The target was a DUF4224 domain-containing protein from Comamonadaceae.

Target sequence: MSEYLSNAELHQLTGYARSAEQTAWLKFRSIPHKQDGSRVIVSRVHVQSWLEGKPVLARAGMNVAAIR

Starting nanobody sequence: EVQLVESGGGVVQPGGSLRLSCAASGFTDDDYVDYWYRQAAGIERELIAYITSSGYIYYVDSVKGRFTISRDNSENTMYLQMNSLRAEDTGLYYCARRGIGPSTGGAGGLGPPHWGQGTLVTVSS

Co-folded model of the target and the binder:
């Protein structure tokens, strides 16, 4: 099981194929992520928590300080 | 005013199938997420699956491989195809919608849920 969304899943989530737009989408919603060139890395658990209306920034499992 | 109306519930034998519908009207958000929840007697409402307006889909493990969520945008209707039904799938099934983004009035976020009234699914031999 992948801890992070695939490129296809991220496209489906954000509606954007380009990393700059995906990053802006995630940043506006305060969803933790990391950009590595054209790849955007986002935790599956954080996305699921956000979509379920649960707190995201209080979750363990991703080093948010290292990402930003 | 916004409205969600579930339909398609009924009584079915174990191993059977049902298809639920959730018809949405009055919503103005361009971006949103639609959910299916269910509630068995004596327990709290539990998430089953969701689909975003842009096509991201999630299933909880207990229904993965048996249930399929989909949407017909031309009819503003979400569906839940339920196959291989089990007794533990019995319950009242609700759809819900949350708006996404600035049009929801929520800052950077996910709007409050809007709920349907539910449709009853009974799986019994």
């Amino acid at each position: 099981m992948s801890e992070y969304l695939s490129n296809a899943e991220l496209h489906q989530l954000t509606g954007y194929a380009r990393s700059a737009e995906q990053t802006a989408w995630l940043k506006f919603r305060s969803i933790p992520h990391k950009q590595d060139g054209s790849r955007v890395i986002v935790s599956r658990v954080h996305v699921q928590s956000w979509l379920e209306g649960k707190p995201v920034l209080a979750r363990a499992g991703m080093n948010v300080a290292a990402i930003r | 005013e916004v409205q969600l109306v579930e339909s398609g519930g009924g009584v079915v034998q174990p191993g059977g199938s049902l298809r639920l519908s959730c018809a949405a009207s009055g919503f103005t958000d361009d971006d949103y997420v639609d959910y299916w929840y269910r509630q068995a007697a004596g327990i709290e409402r539990e998430l089953i699956a969701y689909i975003t307006s842009s096509g991201y889909i999630y299933y909880v493990d207990s229904v993965k491989g048996r249930f399929t969520i989909s949407r017909d945008n031309s009819e503003n209707t979400m569906y839940l195809q339920m196959n291989s039904l089990r007794a533990e799938d019995t319950g009242l099934y609700y759809c819900a919608r949350r708006g996404i983004g600035p049009s929801t009035g929520g800052a950077g976020g996910l709007g409050p849920p809007h709920w349907g009234q539910g449709t009853l699914v009974t799986v019994s031999s």

All structures and binding effects described here were computed, and none was measured experimentally.

The first design combined Y50->K and Y58->H in the nanobody's CDR2, and predicted binding was greatly reduced. In the parent, Y50 had rested on target L51 and Y58 on target Q48, whereas the variant had no reliable pose. Placing a charge against the leucine may have contributed.

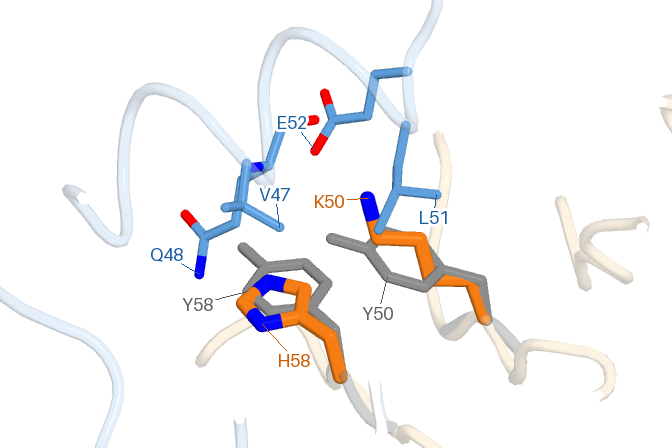
Y50->K and Y58->H overlaid on the parent's pose near target Q48 and L51, with old side chains gray, new ones orange and target residues blue. Throughout, dashed lines are the polar contacts of just the one model drawn; only those that persist from model to model count as bonds in the text.

With V33->D, G109->V and L110->W, predicted affinity decreased sharply. V33 had contacted target L51, L110 had covered target W50 and L51, and G109 had grazed W50. No dependable complex emerged, perhaps because this nonpolar patch suited neither a carboxylate nor extra bulk.

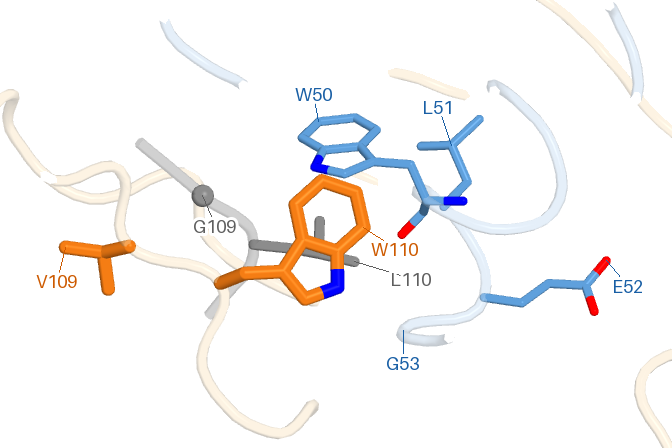
L110->W and G109->V overlaid on the parent's pose beside target W50 and L51.

Pairing T52->R with G101->A also strongly reduced predicted binding. T52 had lightly touched target Q12 and L51, and G101 target F28 and R29. The variant could not be placed reliably, and these slight contacts did not explain the loss.

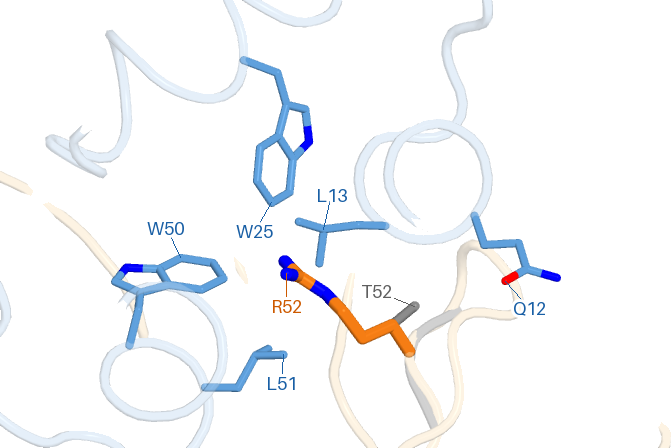
T52->R overlaid on the parent's pose near target Q12, L13 and L51.

With D29->F and Y50->V, predicted binding was improved, and this design became the parent. V50 kept the tyrosine's contact with target L51, while CDR1 position 29 had no stable contact before or after. The contacts offered no clear reason for the gain.

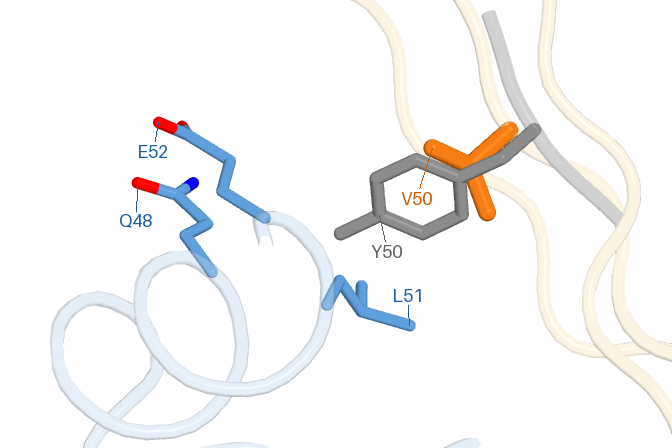
Y50->V beside target Q48, L51 and E52.

Predicted affinity decreased steeply with Y56->N and L110->I. Y56 in CDR2 had lain against target L5, E9, Q12, L13, V47 and L51, and L110 against target W50. The pose became uncertain, plausibly because a small polar amide could not cover the leucine-rich surface under the ring.

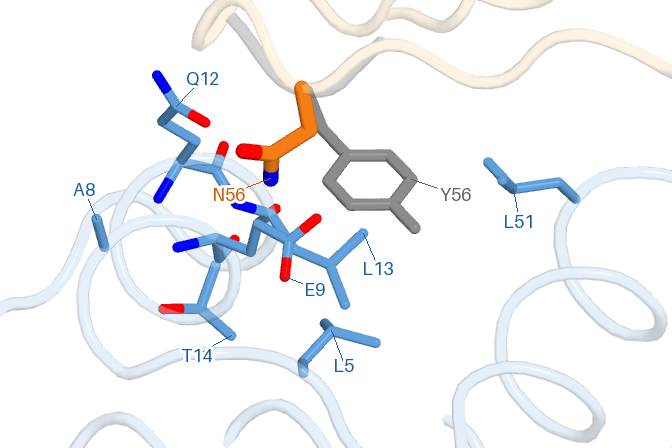
Y56->N overlaid on the parent's pose near target L5, E9, Q12, L13 and L51.

Combining Y56->N with G101->T and S103->L greatly reduced predicted binding too, leaving no credible pose. In CDR3, G101 had only brushed target F28 and R29, and S103 had no lasting contact. Loss of the broadly engaged Y56 was therefore the likeliest cause, although it was not isolated.

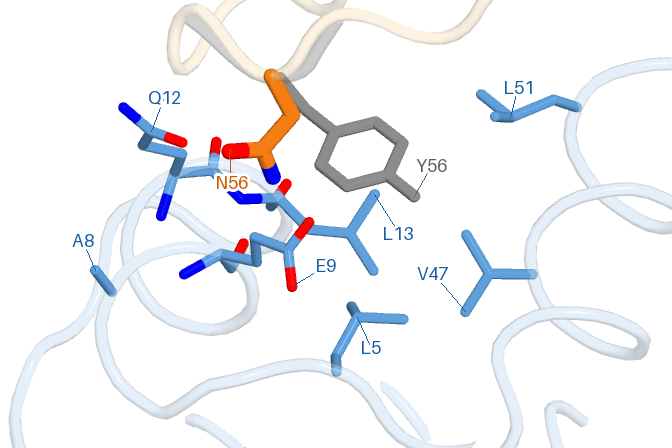
Y56->N overlaid on the parent's pose near target L13, V47 and L51.

For Y56->E, I100->P and S103->R, predicted affinity decreased substantially. The design replaced both the Y56 ring and I100, which had leaned on target R29 and W50, and its placement was unresolved. Glutamate may have been unfavorable among the target's leucines and near its E9, while proline could have distorted CDR3.

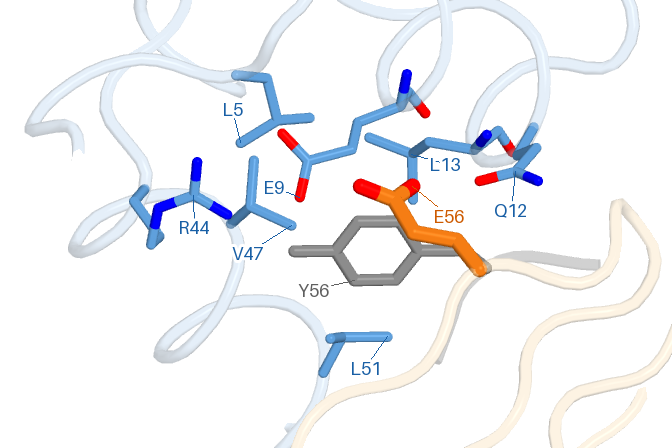
Y56->E overlaid on the parent's pose near target E9, L13, R44 and L51.

The next design carried V50->Y, S54->N and L110->R, and predicted affinity increased greatly. Restored Y50 contacted target L51 and E52. N54 lay against target G15, giving up the serine's hydrogen bonds to the backbone of target Q12 and L13. R110 kept the leucine's contact with target W50, reached G53 and hydrogen-bonded to the backbone of W50 and K54. Arginine plausibly suited this helix end because its long chain can pack while its tip donates hydrogen bonds to exposed carbonyls.

Elsewhere, T52 settled against target L51, the I100 backbone gained a hydrogen bond to target R29, and the G108 backbone lost one to target W50. No substitution could be credited alone, and all three joined F29 in the new parent.

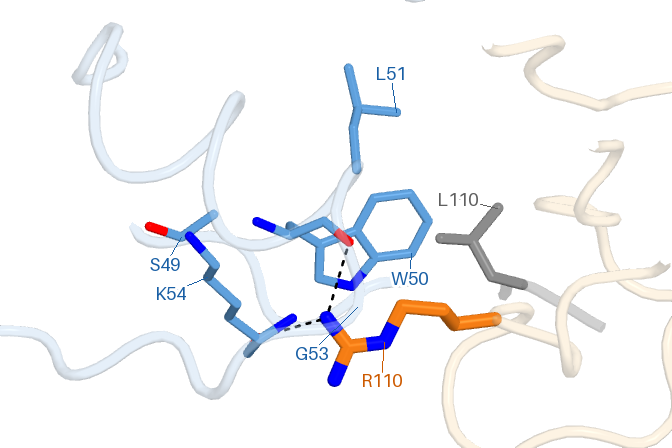
L110->R beside target W50, G53 and K54.

Predicted binding was much reduced by N54->G, G106->D and R110->L. N54 had touched target G15, G106 had no persistent partner, and R110 had bonded to the target backbone. No trustworthy pose was found, but leucine's side chain cannot form those bonds, which may have mattered most.

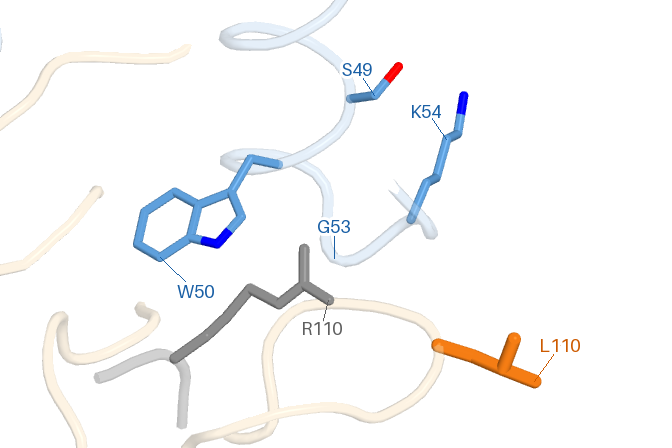
R110->L overlaid on the parent's pose near target W50, G53 and K54.

When N54->P and S103->A accompanied R110->L, predicted affinity again decreased sharply. P54 contacted target Q12 and G15, and position 103 stayed unengaged. L110 sat on target W50 and L51 without the arginine's hydrogen bonds, and the bond from I100 to target R29 also disappeared. Nonpolar contact alone seemed a poor replacement.

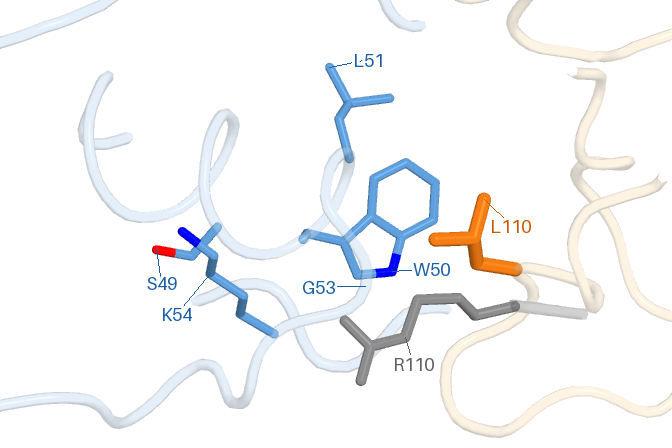
R110->L beside target W50, L51 and K54.

Together, T52->H, N54->Q and Y56->I greatly reduced predicted binding. T52 had adjoined target L51, N54 target G15, and Y56 the patch around target L5 and L13. The variant's binding mode was uncertain; histidine may have crowded the site, and isoleucine lacked the tyrosine's broad face.

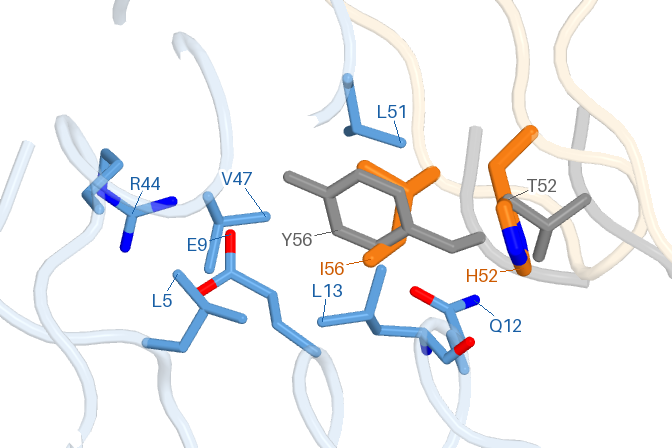
Y56->I and T52->H near target L5, Q12, L13 and L51.

With Y35->L and G55->H, predicted binding was reduced, though less severely. Y35 had both contacted target L51 and hydrogen-bonded to its backbone, whereas the shorter L35, lacking a hydroxyl, scarcely reached it. Position 55 only skimmed target Q12 in either form. New bonds from binder R98 to the backbone of target L51 and E52, and contact between I100 and L51, apparently did not compensate.

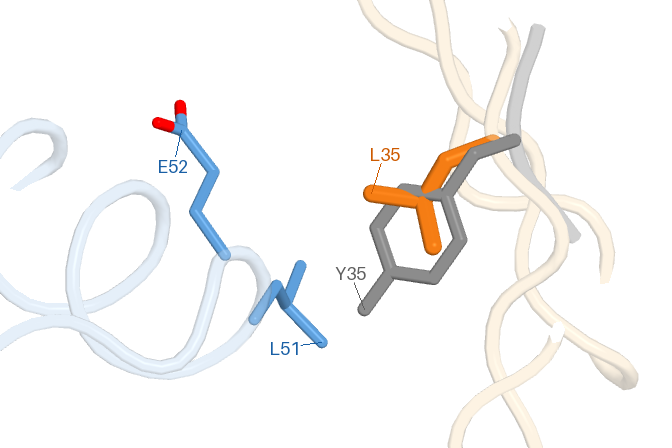
Y35->L beside target L51 and E52.

N54->G, T104->A and P113->L left predicted binding essentially unchanged, and the parent was retained. Position 54 traded its contact with target G15 for a marginal one with Q12, while positions 104 and 113 made no stable contact in either design. The asparagine thus appeared dispensable.

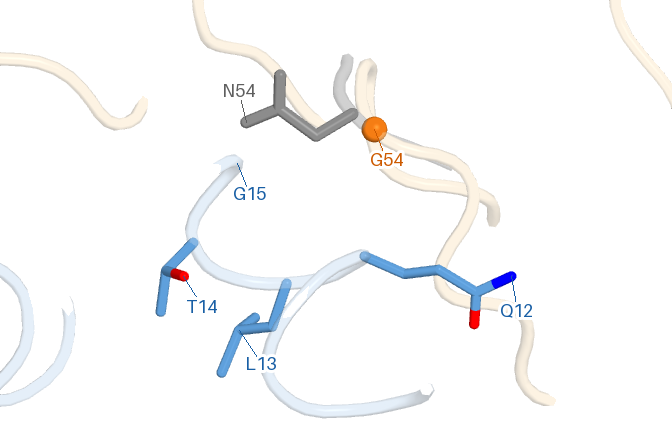
N54->G near target Q12 and G15.

Predicted affinity decreased markedly with Y50->R and Y56->F. F56 kept the same target partners as the tyrosine. R50 contacted target Q48 and L51 instead of L51 and E52, and binder Y35 lost its packing against L51. This suggested a disturbance from the arginine, although a role for the Y56 hydroxyl could not be excluded.

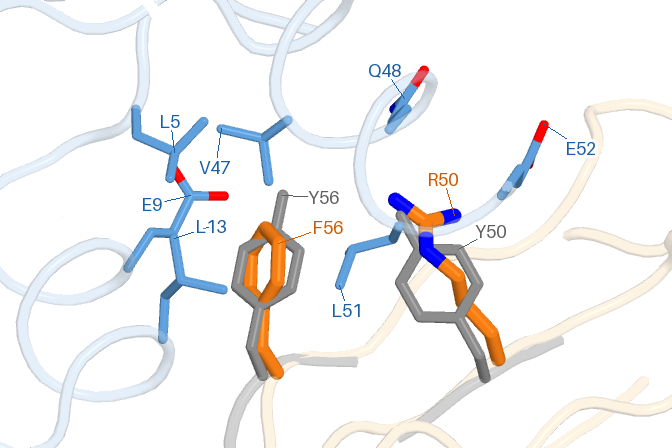
Y56->F and Y50->R near target L13, Q48, L51 and E52.

In the design bearing T52->S, N54->G and R110->L, predicted binding was greatly reduced. S52 exchanged contact with target L51 for a hydrogen bond to the backbone of target Q12, which G54 only grazed. L110 covered target W50 and L51 without bonding to the backbone, I100 lost its bond to target R29, and P102 lost contact with target F28. Since G54 had been tolerated earlier, the other substitutions were the more probable causes.

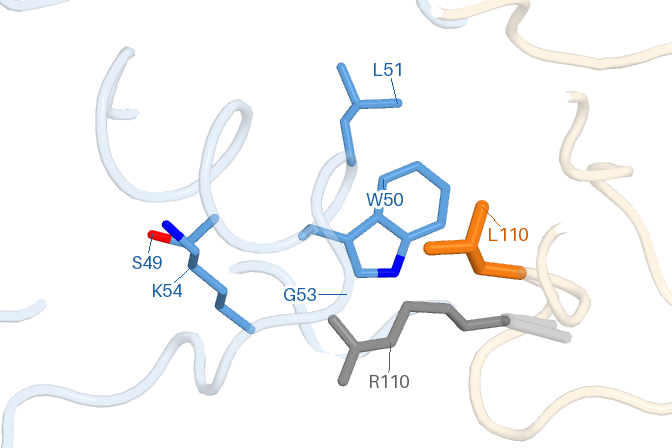
R110->L beside target W50, L51, G53 and K54.

N54->Y with Y56->Q produced a large decrease in predicted affinity, and no pose was well supported. A ring at position 54, which had faced target G15, apparently could not make up for removing the one over target L5, L13 and L51.

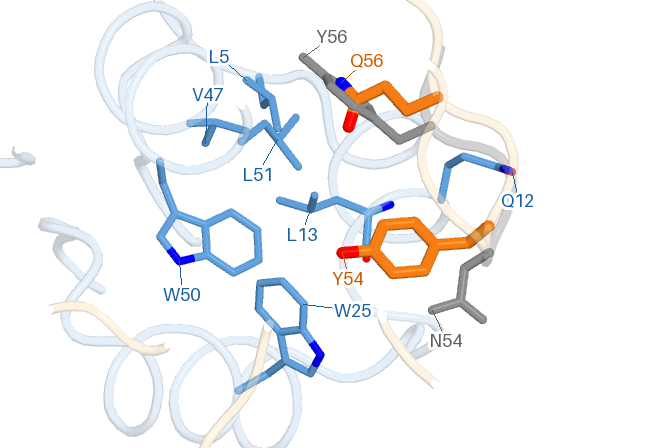
Y56->Q and N54->Y near target L5, Q12, L13 and L51.

After V33->Y and R110->K, predicted binding was far weaker, with no convincing complex. Tyrosine may have been too large where V33 had met target L51. Lysine kept the positive charge but might not have bridged the backbone of target W50 and K54 as arginine had. The two effects could not be separated.

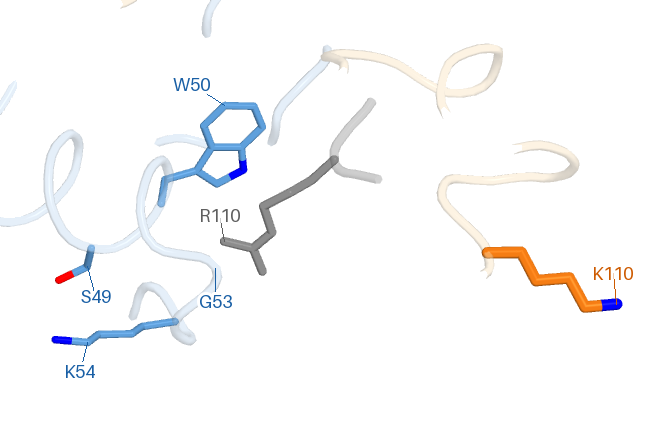
R110->K overlaid on the parent's pose near target W50, G53 and K54.

The best design overall differed from the start by D29->F, S54->N and L110->R, and its predicted binding was greatly improved. Its confidently modelled interface also included a salt bridge between binder D31 and target R29.

Final nanobody sequence: EVQLVESGGGVVQPGGSLRLSCAASGFTFDDYVDYWYRQAAGIERELIAYITSNGYIYYVDSVKGRFTISRDNSENTMYLQMNSLRAEDTGLYYCARRGIGPSTGGAGGRGPPHWGQGTLVTVSS

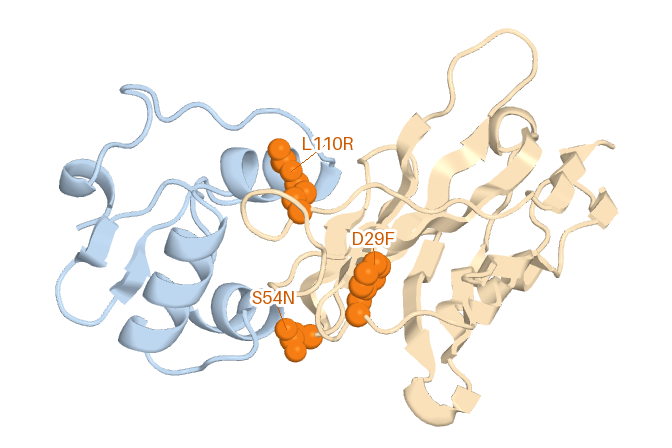
The final complex, with the target pale blue, the binder pale orange and the side chains from D29->F, S54->N and L110->R as orange spheres.

Overall, the predictions favored a binder that surrounded target L51 with compact V33 and T52 and with tyrosines: Y35 bonding to its backbone, and Y56 extending over target L5 and L13. Position 50 accepted tyrosine or valine. At position 110, they favored arginine, which both lay against target W50 and bonded to the nearby backbone, while I100 and P102 engaged target R29, W50 and F28. Positions 54, 104 and 113 appeared more tolerant. Designs fared poorly when they replaced Y35, T52, Y56 or R110, put a positive charge at position 50, or put charge or bulk at position 33. Because substitutions were always made in combination, these preferences for individual positions remained inferences.